The target was the UPF0250 protein BUCNMO_368 from Enterobacterales, possibly a single domain of it, and the binder was a 125-residue nanobody.

Target sequence: MEKKLKSMLTFPCSFTYKIIGTANPELVDNIIKVIQLQIPGDYTPQIKSSNKGNYISISVTIHANNLFQIKNLYYELSKINMVKIIF

Starting nanobody: DVQLVESGGGLVNPGGSLRLSCAASGRTDRIKVMGWFRQAPGKEREFVVAIDRLGKTLDAVSLEGRFTISRDNAKNTVYLQINSLRPEDTAVYYCASIVSYDVDLVLEPSDYDYWGQGTLVTVSS

Modelled complex:
């Protein structure tokens, strides 16, 4: 699974962001809002909680037309205070 | 294909400070997250702090902000600043990296693909 994405950034492509943030009910909504502003679409985020419940992991897949969209969205997602790590 | 080498460990007095370094080499372009773990005698390896490619960080809540990670991209090196050292901070400190795309968290040793050999920090009692 991991090997398919690392050498295959041929556009357009599907790209998955994996984000760790505070366990706050609004985090997922804020992430989706940021993504929608850049790349409108239907998004079904996958959410996992940490063992201690302090953090959640969110996976969201986008359809990117170019590398700039991927890089710009990394930057915009990093501005969300509740976001701690973006893969 | 990523190699990590820690340095900076040693003997330090309580209340002191220490900065550890982790130099990365090899396929460093694949690194998504760098992290620090520690293992005290008789204990399991525990998460300390992690940093992503954008400089965002996540630290262990139990350590109450005494541990700060930073990065020098030009040197492919991350640092761990340890402040207000206590005897319970005595441990082997490990640098680790995540390159895999199918990892969902950063809090467990099993989330990390590559590990350094560790550097010992001893806080005198």
């Amino acid at each position: 699974m991991e090997k398919k994405l690392k050498s295959m950034l041929t556009f357009p492509c599907s790209f998955t962001y994996k984000i760790i943030g505070t366990a706050n009910p609004e985090l997922v909504d804020n992430i989706i809002k940021v993504i929608q502003l850049q790349i409108p679409g239907d998004y079904t985020p996958q959410i996992k909680s940490s063992n201690k419940g302090n953090y959640i992991s969110i996976s969201v897949t986008i359809h990117a037309n170019n590398l700039f969209q991927i890089k710009n969205l990394y930057y915009e997602l990093s501005k969300i205070n509740m976001v701690k790590i973006i893969f | 294909d990523v190699q990590l080498v820690e340095s900076g460990g040693g003997l330090v007095n309580p209340g002191g400070s220490l900065r550890l370094s982790c130099a990365a080499s090899g396929r460093t372009d694949r690194i998504k997250v760098m992290g620090w773990f520690r293992q005290a005698p008789g204990k399991e390896r525990e998460f300390v702090v992690a940093i992503d490619r954008l400089g965002k960080t996540l630290d262990a809540v139990s350590l109450e902000g005494r541990f700060t990670i930073s990065r020098d991209n030009a040197k492919n090196t991350v640092y761990l600043q340890i402040n207000s050292l206590r005897p319970e901070d005595t441990a082997v400190y490990y640098c680790a990296s995540i390159v895999s795309y199918d990892v969902d968290l950063v809090l467990e040793p099993s989330d990390y693909d590559y590990w350094g050999q560790g550097t010992l920090v001893t806080v005198s009692s």

The site lay mostly on the target's strands and adjoining loops. It combined hydrophobic and aromatic residues (Ile20, Tyr55, Ile85, Phe87) with lysines (Lys18, Lys48, Lys84), while a helix contributed Tyr74 and Ser78. The nanobody, numbered here sequentially along its chain, met this surface mainly through CDR2 and CDR3. All structures and changes in binding were computed, and none was measured experimentally. Each design was compared with the baseline, the best design up to that point.

## Design 1: Asp102Glu

Asp102 in CDR3, which only grazed the target's Lys18, was lengthened to glutamate. Predicted binding was essentially unchanged, and the starting design remained the baseline. Glutamate made the same marginal contact, suggesting that the extra reach offered little.

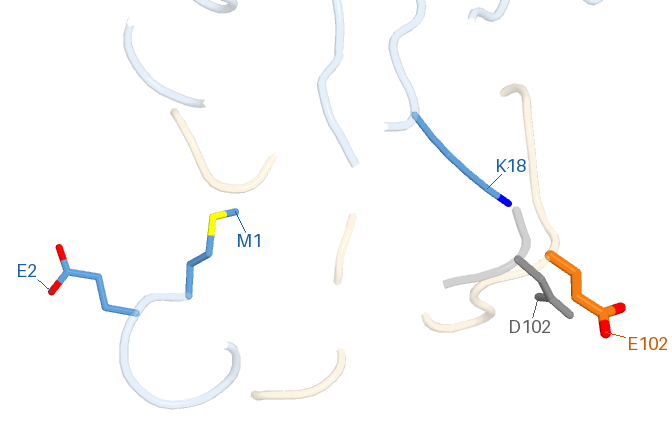
Asp102Glu, with the old side chain in gray, the new one in orange, and target Met1, Glu2 and Lys18 in blue. The close-ups each come from a single predicted structure, whose polar contacts are dashed; only those that persist from model to model count as bonds in the text.

## Design 2: Asp104Ser

Serine replaced CDR3's Asp104, which formed salt bridges with target Lys18 and Lys48, rested against Lys48 and hydrogen-bonded through its backbone to Ser57. The edit was predicted to weaken binding and was dropped. No reliable pose emerged, but removing a negative charge between two lysines was the likely cost.

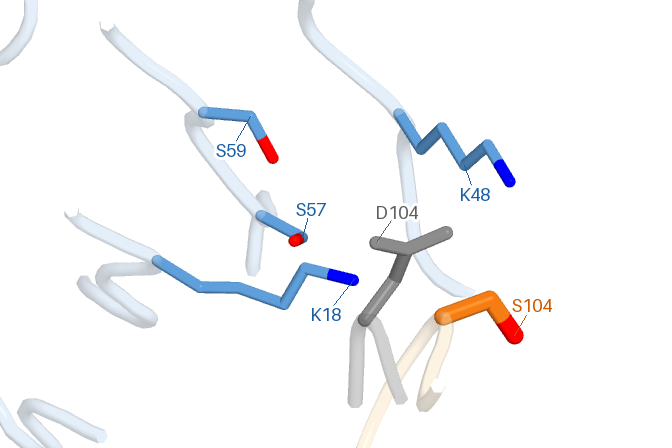
Asp104Ser with target Lys18, Lys48, Ser57 and Ser59.

## Design 3: Val103Pro

Val103 in CDR3 lay against target Phe87 and was changed to proline. The modelled complex was about as stable as before, so the baseline stood. Proline kept the Phe87 contact and gained a backbone hydrogen bond to target Lys18, while the binder's Tyr101 lost its own, possibly an even trade.

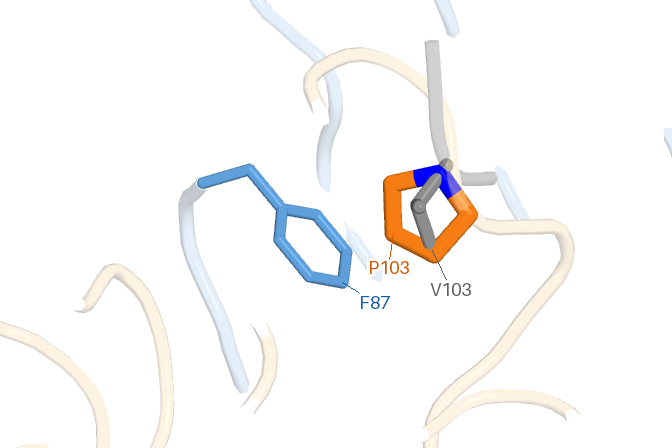
Val103Pro beside target Phe87.

## Design 4: Asp104Leu

Leucine took the place of Asp104, the CDR3 partner of target Lys18 and Lys48. This was predicted to destabilize the complex, and aspartate stayed. The variant could not be placed with confidence. Since a small polar residue and a hydrophobic one both fell short, the missing carboxylate probably mattered.

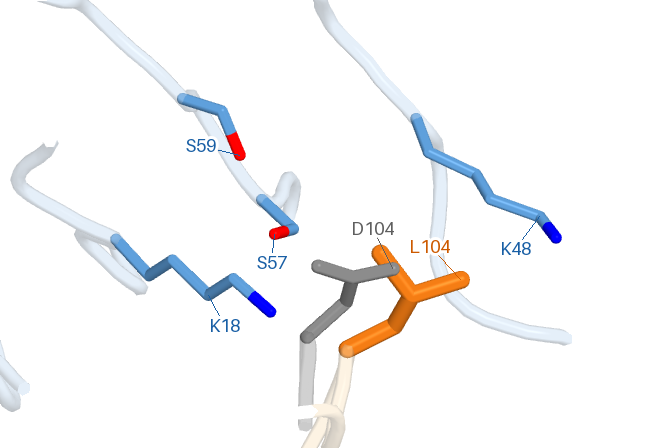
Asp104Leu with target Lys18, Lys48, Ser57 and Ser59.

## Design 5: Tyr101Pro

Tyr101 in CDR3, whose backbone hydrogen-bonded to target Lys18, became proline. The edit was predicted to strengthen binding and entered the baseline. Pro101 preserved that bond, and the binder's Val103 added a second backbone bond to the same lysine. Proline restricts backbone rotation, so it may have held the loop in a shape suited to the target.

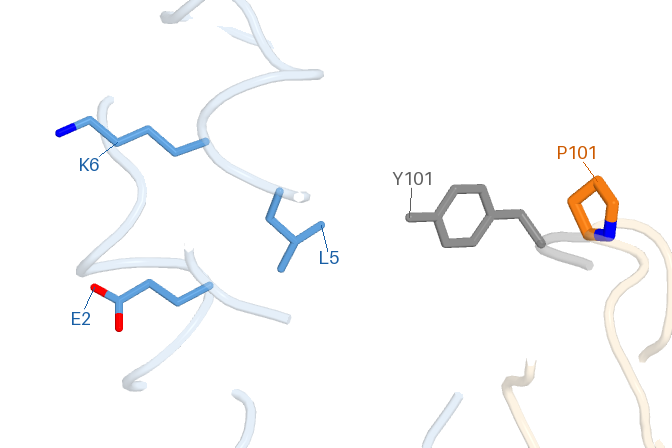
Tyr101Pro with target Glu2, Leu5 and Lys6.

## Design 6: Asp104Leu

With Pro101 in place, leucine again replaced Asp104, which still bridged target Lys18 and Lys48 and bonded to Ser57. Predicted binding weakened sharply, and the edit was discarded. There was no dependable pose, but the proline evidently had not relieved the need for aspartate here.

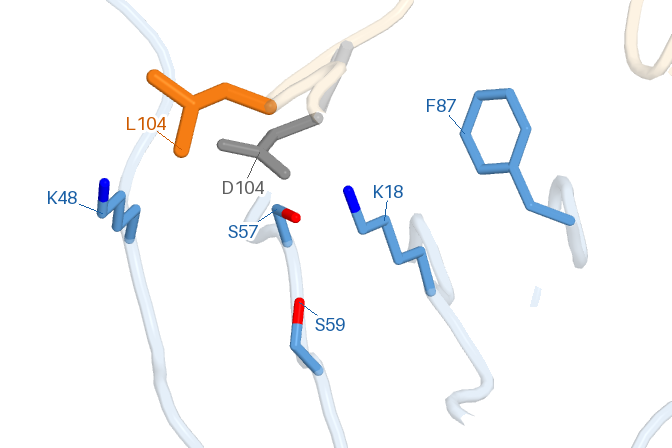
Asp104Leu with target Lys18, Lys48, Ser57, Ser59 and Phe87.

## Design 7: Lys56Asp

This edit reversed the charge of CDR2's Lys56, which hydrogen-bonded to the backbone of target Ser78 and Val83 and lay along both residues and Lys84. A large destabilization was predicted, so lysine was retained. The new pose was uncertain. Aspartate is shorter and cannot donate hydrogen bonds to backbone carbonyls, which plausibly explained the loss.

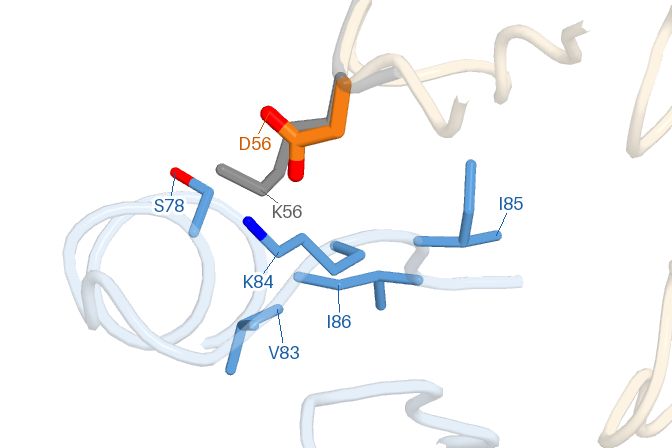
Lys56Asp laid onto the earlier design's pose, with target Ser78, Val83, Lys84, Ile85 and Ile86.

## Design 8: Leu107Val

Leu107 in CDR3, which leaned on target Tyr55 in the baseline, was shortened to valine. The change was predicted to weaken binding greatly and was not kept. No trustworthy pose resulted. Valine branches closer to the backbone and may have failed to reach the ring or altered the loop.

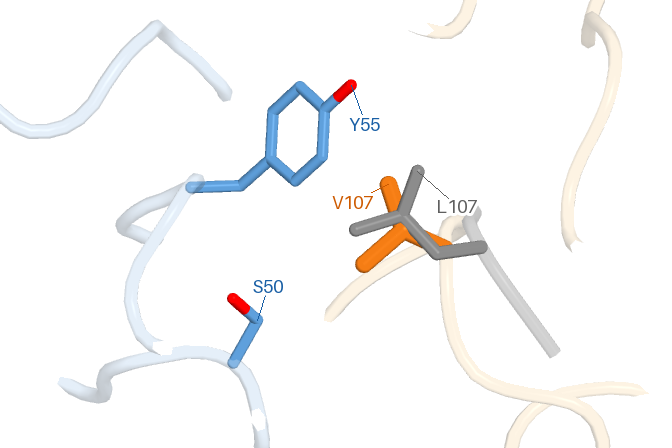
Leu107Val with target Ser50 and Tyr55.

## Design 9: Ile51Phe

Phenylalanine replaced Ile51, a CDR2 residue in faint contact with target Ile85. Predicted binding held level, leaving the baseline as it was. The ring stayed just as peripheral. Elsewhere, binder Leu105 and Glu108 settled against target Lys48 and Asn51 respectively, while Asp104 lost its packing and salt bridge with Lys48. These shifts may have cancelled out.

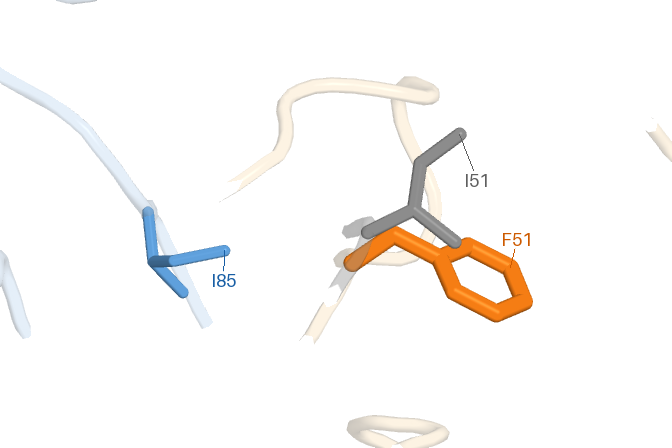
Ile51Phe near target Ile85.

## Design 10: Asp52Phe

Asp52 in CDR2 sat against target Ile85 and hydrogen-bonded to the backbone of Ile86. Exchanging it for phenylalanine was predicted to destabilize the complex severely, and the edit was dropped. Although its placement was unresolved, the ring could not supply that hydrogen bond and was probably too bulky.

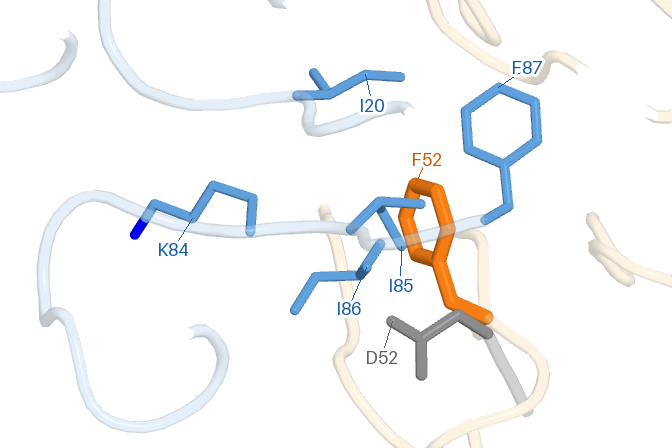
Asp52Phe laid onto the earlier design's pose, with target Ile20, Lys84, Ile85, Ile86 and Phe87.

## Design 11: Leu105Gly

Glycine removed the side chain of CDR3's Leu105, which packed against target Ile20, Ser50 and Ser57. This was predicted to strengthen binding greatly, making Tyr101Pro/Leu105Gly the baseline.

Gly105 only brushed target Ile20 and Phe87. The binder also lost Val103's backbone bond and Asp104's salt bridge to target Lys18, along with Val106's contact with Ile20. These losses did not explain the gain. Leucine may have imposed an awkward fit on the loop despite its contacts.

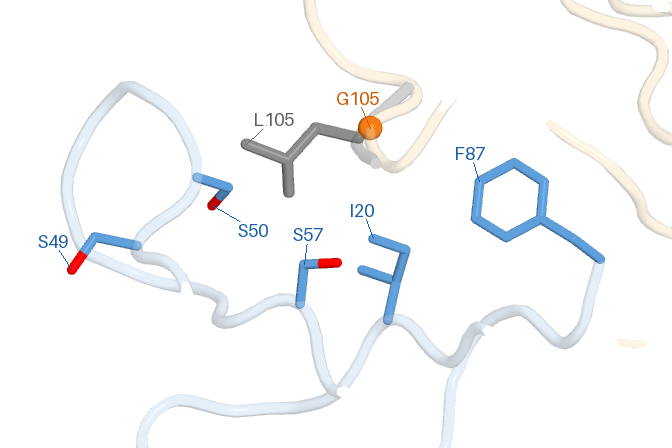
Leu105Gly with target Ile20, Ser49, Ser50, Ser57 and Phe87.

## Design 12: Arg53Gln

Arg53 in CDR2, then resting on target Met1, became glutamine. The prediction was for much weaker binding, so arginine stayed. Glutamine found no lasting contact, and CDR3 shifted as well: Asp104's backbone bond moved from target Ser57 to Lys48, and Val106 left Phe87 for Ile20 and Ser50. Arginine's reach may have helped set the position of the whole binder.

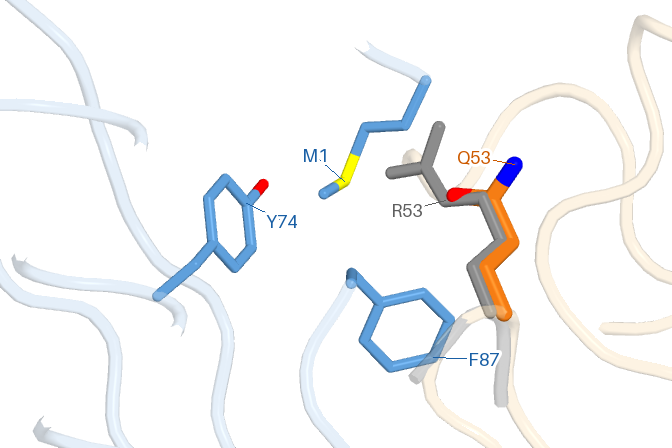
Arg53Gln with target Met1, Tyr74 and Phe87.

## Design 13: Leu58Phe

Leu58 in CDR2 nestled among target Tyr55, Lys84 and Ile85. Enlarging it to phenylalanine was predicted to destabilize the complex, and the baseline was unchanged. The ring touched the same three residues, so the contacts alone gave no explanation. A flat, rigid side chain may have fitted them less well.

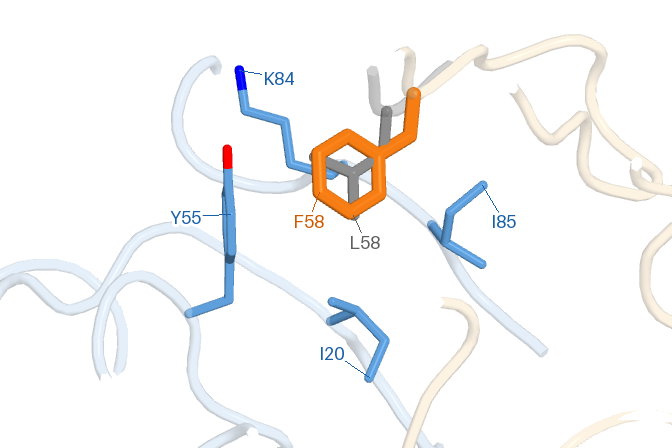
Leu58Phe with target Ile20, Tyr55, Lys84 and Ile85.

## Design 14: Ala50Leu

Leucine replaced Ala50, a CDR2 residue that scarcely reached target Ile85. Binding was predicted to weaken substantially, and alanine was kept. With no reliable pose, the cause remained unclear, though the larger side chain may have crowded the interface or neighbouring binder residues.

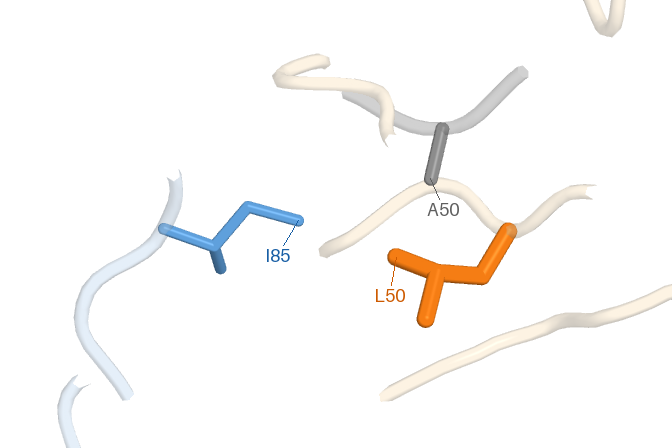
Ala50Leu near target Ile85.

## Design 15: Gly105Arg

Gly105 in CDR3, in light contact with target Ile20 and Phe87, became arginine. The edit was predicted to stabilize the complex, and Tyr101Pro/Leu105Arg became the baseline. Arginine only skimmed target Ile20, Asn51 and Phe87, but binder Val106 regained its packing against Ile20, which may have helped. Small size therefore could not be the whole reason for glycine's advantage over leucine. What glycine and arginine shared was that neither pressed closely on the target.

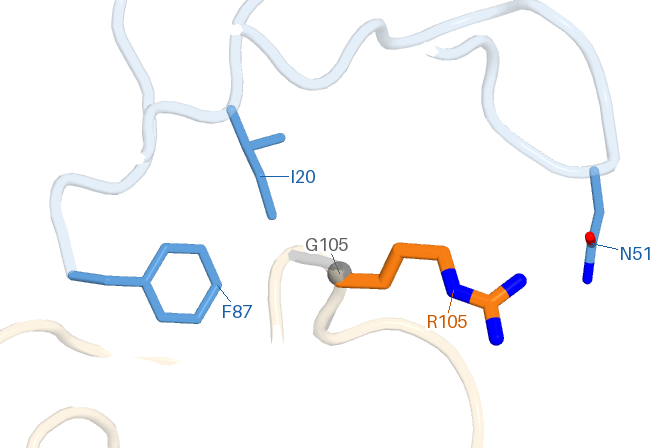
Gly105Arg with target Ile20, Asn51 and Phe87.

## Design 16: Leu58Phe

On the Arg105 baseline, phenylalanine again replaced CDR2's Leu58, still seated against target Tyr55, Lys84 and Ile85. Predicted binding weakened markedly, and the edit was set aside. This time no pose was convincing. Losses on two baselines suggested that this patch preferred leucine's size and shape.

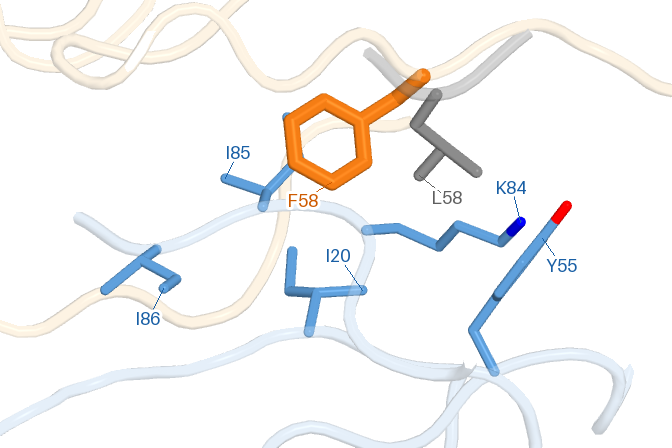
Leu58Phe laid onto the earlier design's pose, with target Ile20, Tyr55, Lys84, Ile85 and Ile86.

## Design 17: Val106Asn

Val106 in CDR3, lying against target Ile20 and Phe87, was changed to asparagine. This was predicted to destabilize the complex strongly, so valine remained. Asparagine made only glancing contacts with target Ile20, Lys48, Ser49, Ser50, Tyr55 and Ser57. Binder Ile98 and Leu107 picked up Phe87 and Ile20 respectively, while Asp104 lost its backbone bond to Ser57. The polar amide probably suited the hydrophobic patch poorly, prompting the rearrangement.

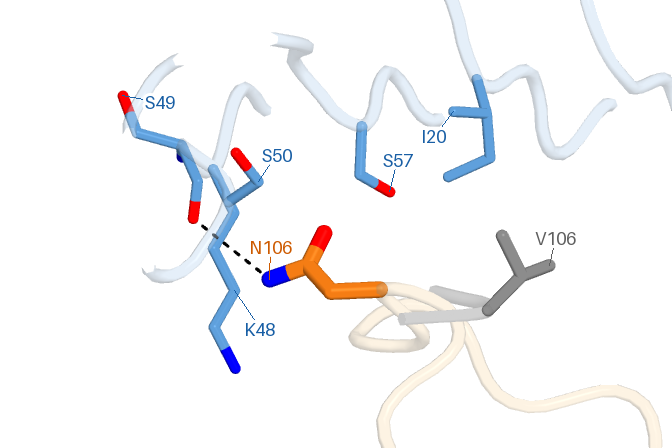
Val106Asn, with the old binder laid onto the new pose, and target Ile20, Lys48, Ser49, Ser50 and Ser57.

## Design 18: Arg30Asn

Asparagine replaced Arg30 in CDR1, which had only a slight contact with target Lys4. Predicted binding hardly moved, and the edit was not carried forward. Asn30 had no persistent target contact, consistent with a position at the fringe of the interface.

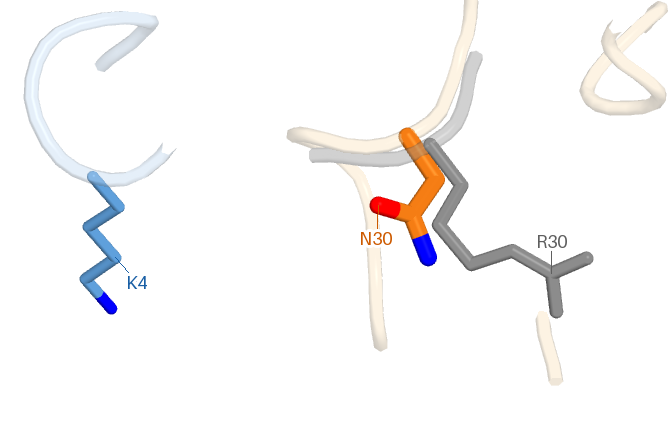
Arg30Asn near target Lys4.

## What the predictions favored

The best design overall was design 15, Tyr101Pro/Leu105Arg, which was predicted to bind much more strongly than the starting nanobody and had a confidently modelled interface.

Final nanobody: DVQLVESGGGLVNPGGSLRLSCAASGRTDRIKVMGWFRQAPGKEREFVVAIDRLGKTLDAVSLEGRFTISRDNAKNTVYLQINSLRPEDTAVYYCASIVSPDVDRVLEPSDYDYWGQGTLVTVSS

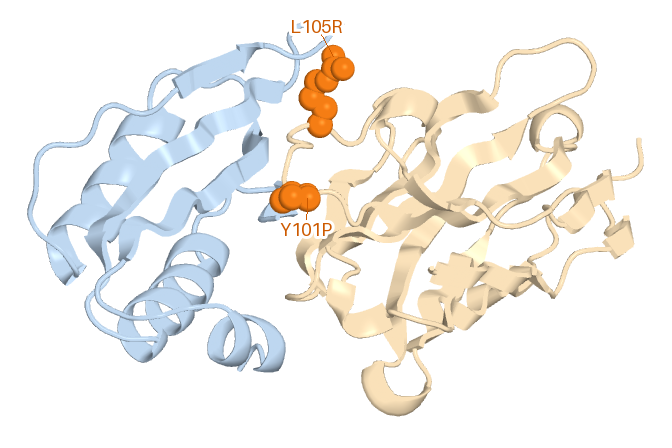
The final complex, with the target in pale blue, the binder in pale orange and the side chains changed by Tyr101Pro/Leu105Arg as orange spheres.

In CDR2, the predictions favored the original side chains. Asp52 hydrogen-bonded to the target backbone at Ile86, and the long, basic Lys56 did so at Ser78 and Val83. In the final complex, Arg53 bonded to target Tyr74 and the backbone of Phe87, while Leu58 supplied an aliphatic fit against Tyr55, Lys84 and Ile85. Binder Leu54 and CDR1's Val33 covered target Tyr74 and Phe87 respectively, though neither was varied.

In CDR3, they favored proline at 101, with its backbone bonded to target Lys18, and aspartate at 104, paired with Lys48 and backbone-bonded to Ser57. Hydrophobic Val106 suited target Ile20 and Phe87, and leucine outperformed valine at 107. Position 105 did best with light contact, arginine ranking above glycine and glycine well above leucine.

Single edits at binder positions 30, 51, 102 and 103 made little predicted difference. The changes to avoid, on these predictions, were added bulk at 50, 52 or 58, shorter side chains at 53 or 107, charge reversal at 56, loss of the acid at 104, and a polar residue at 106.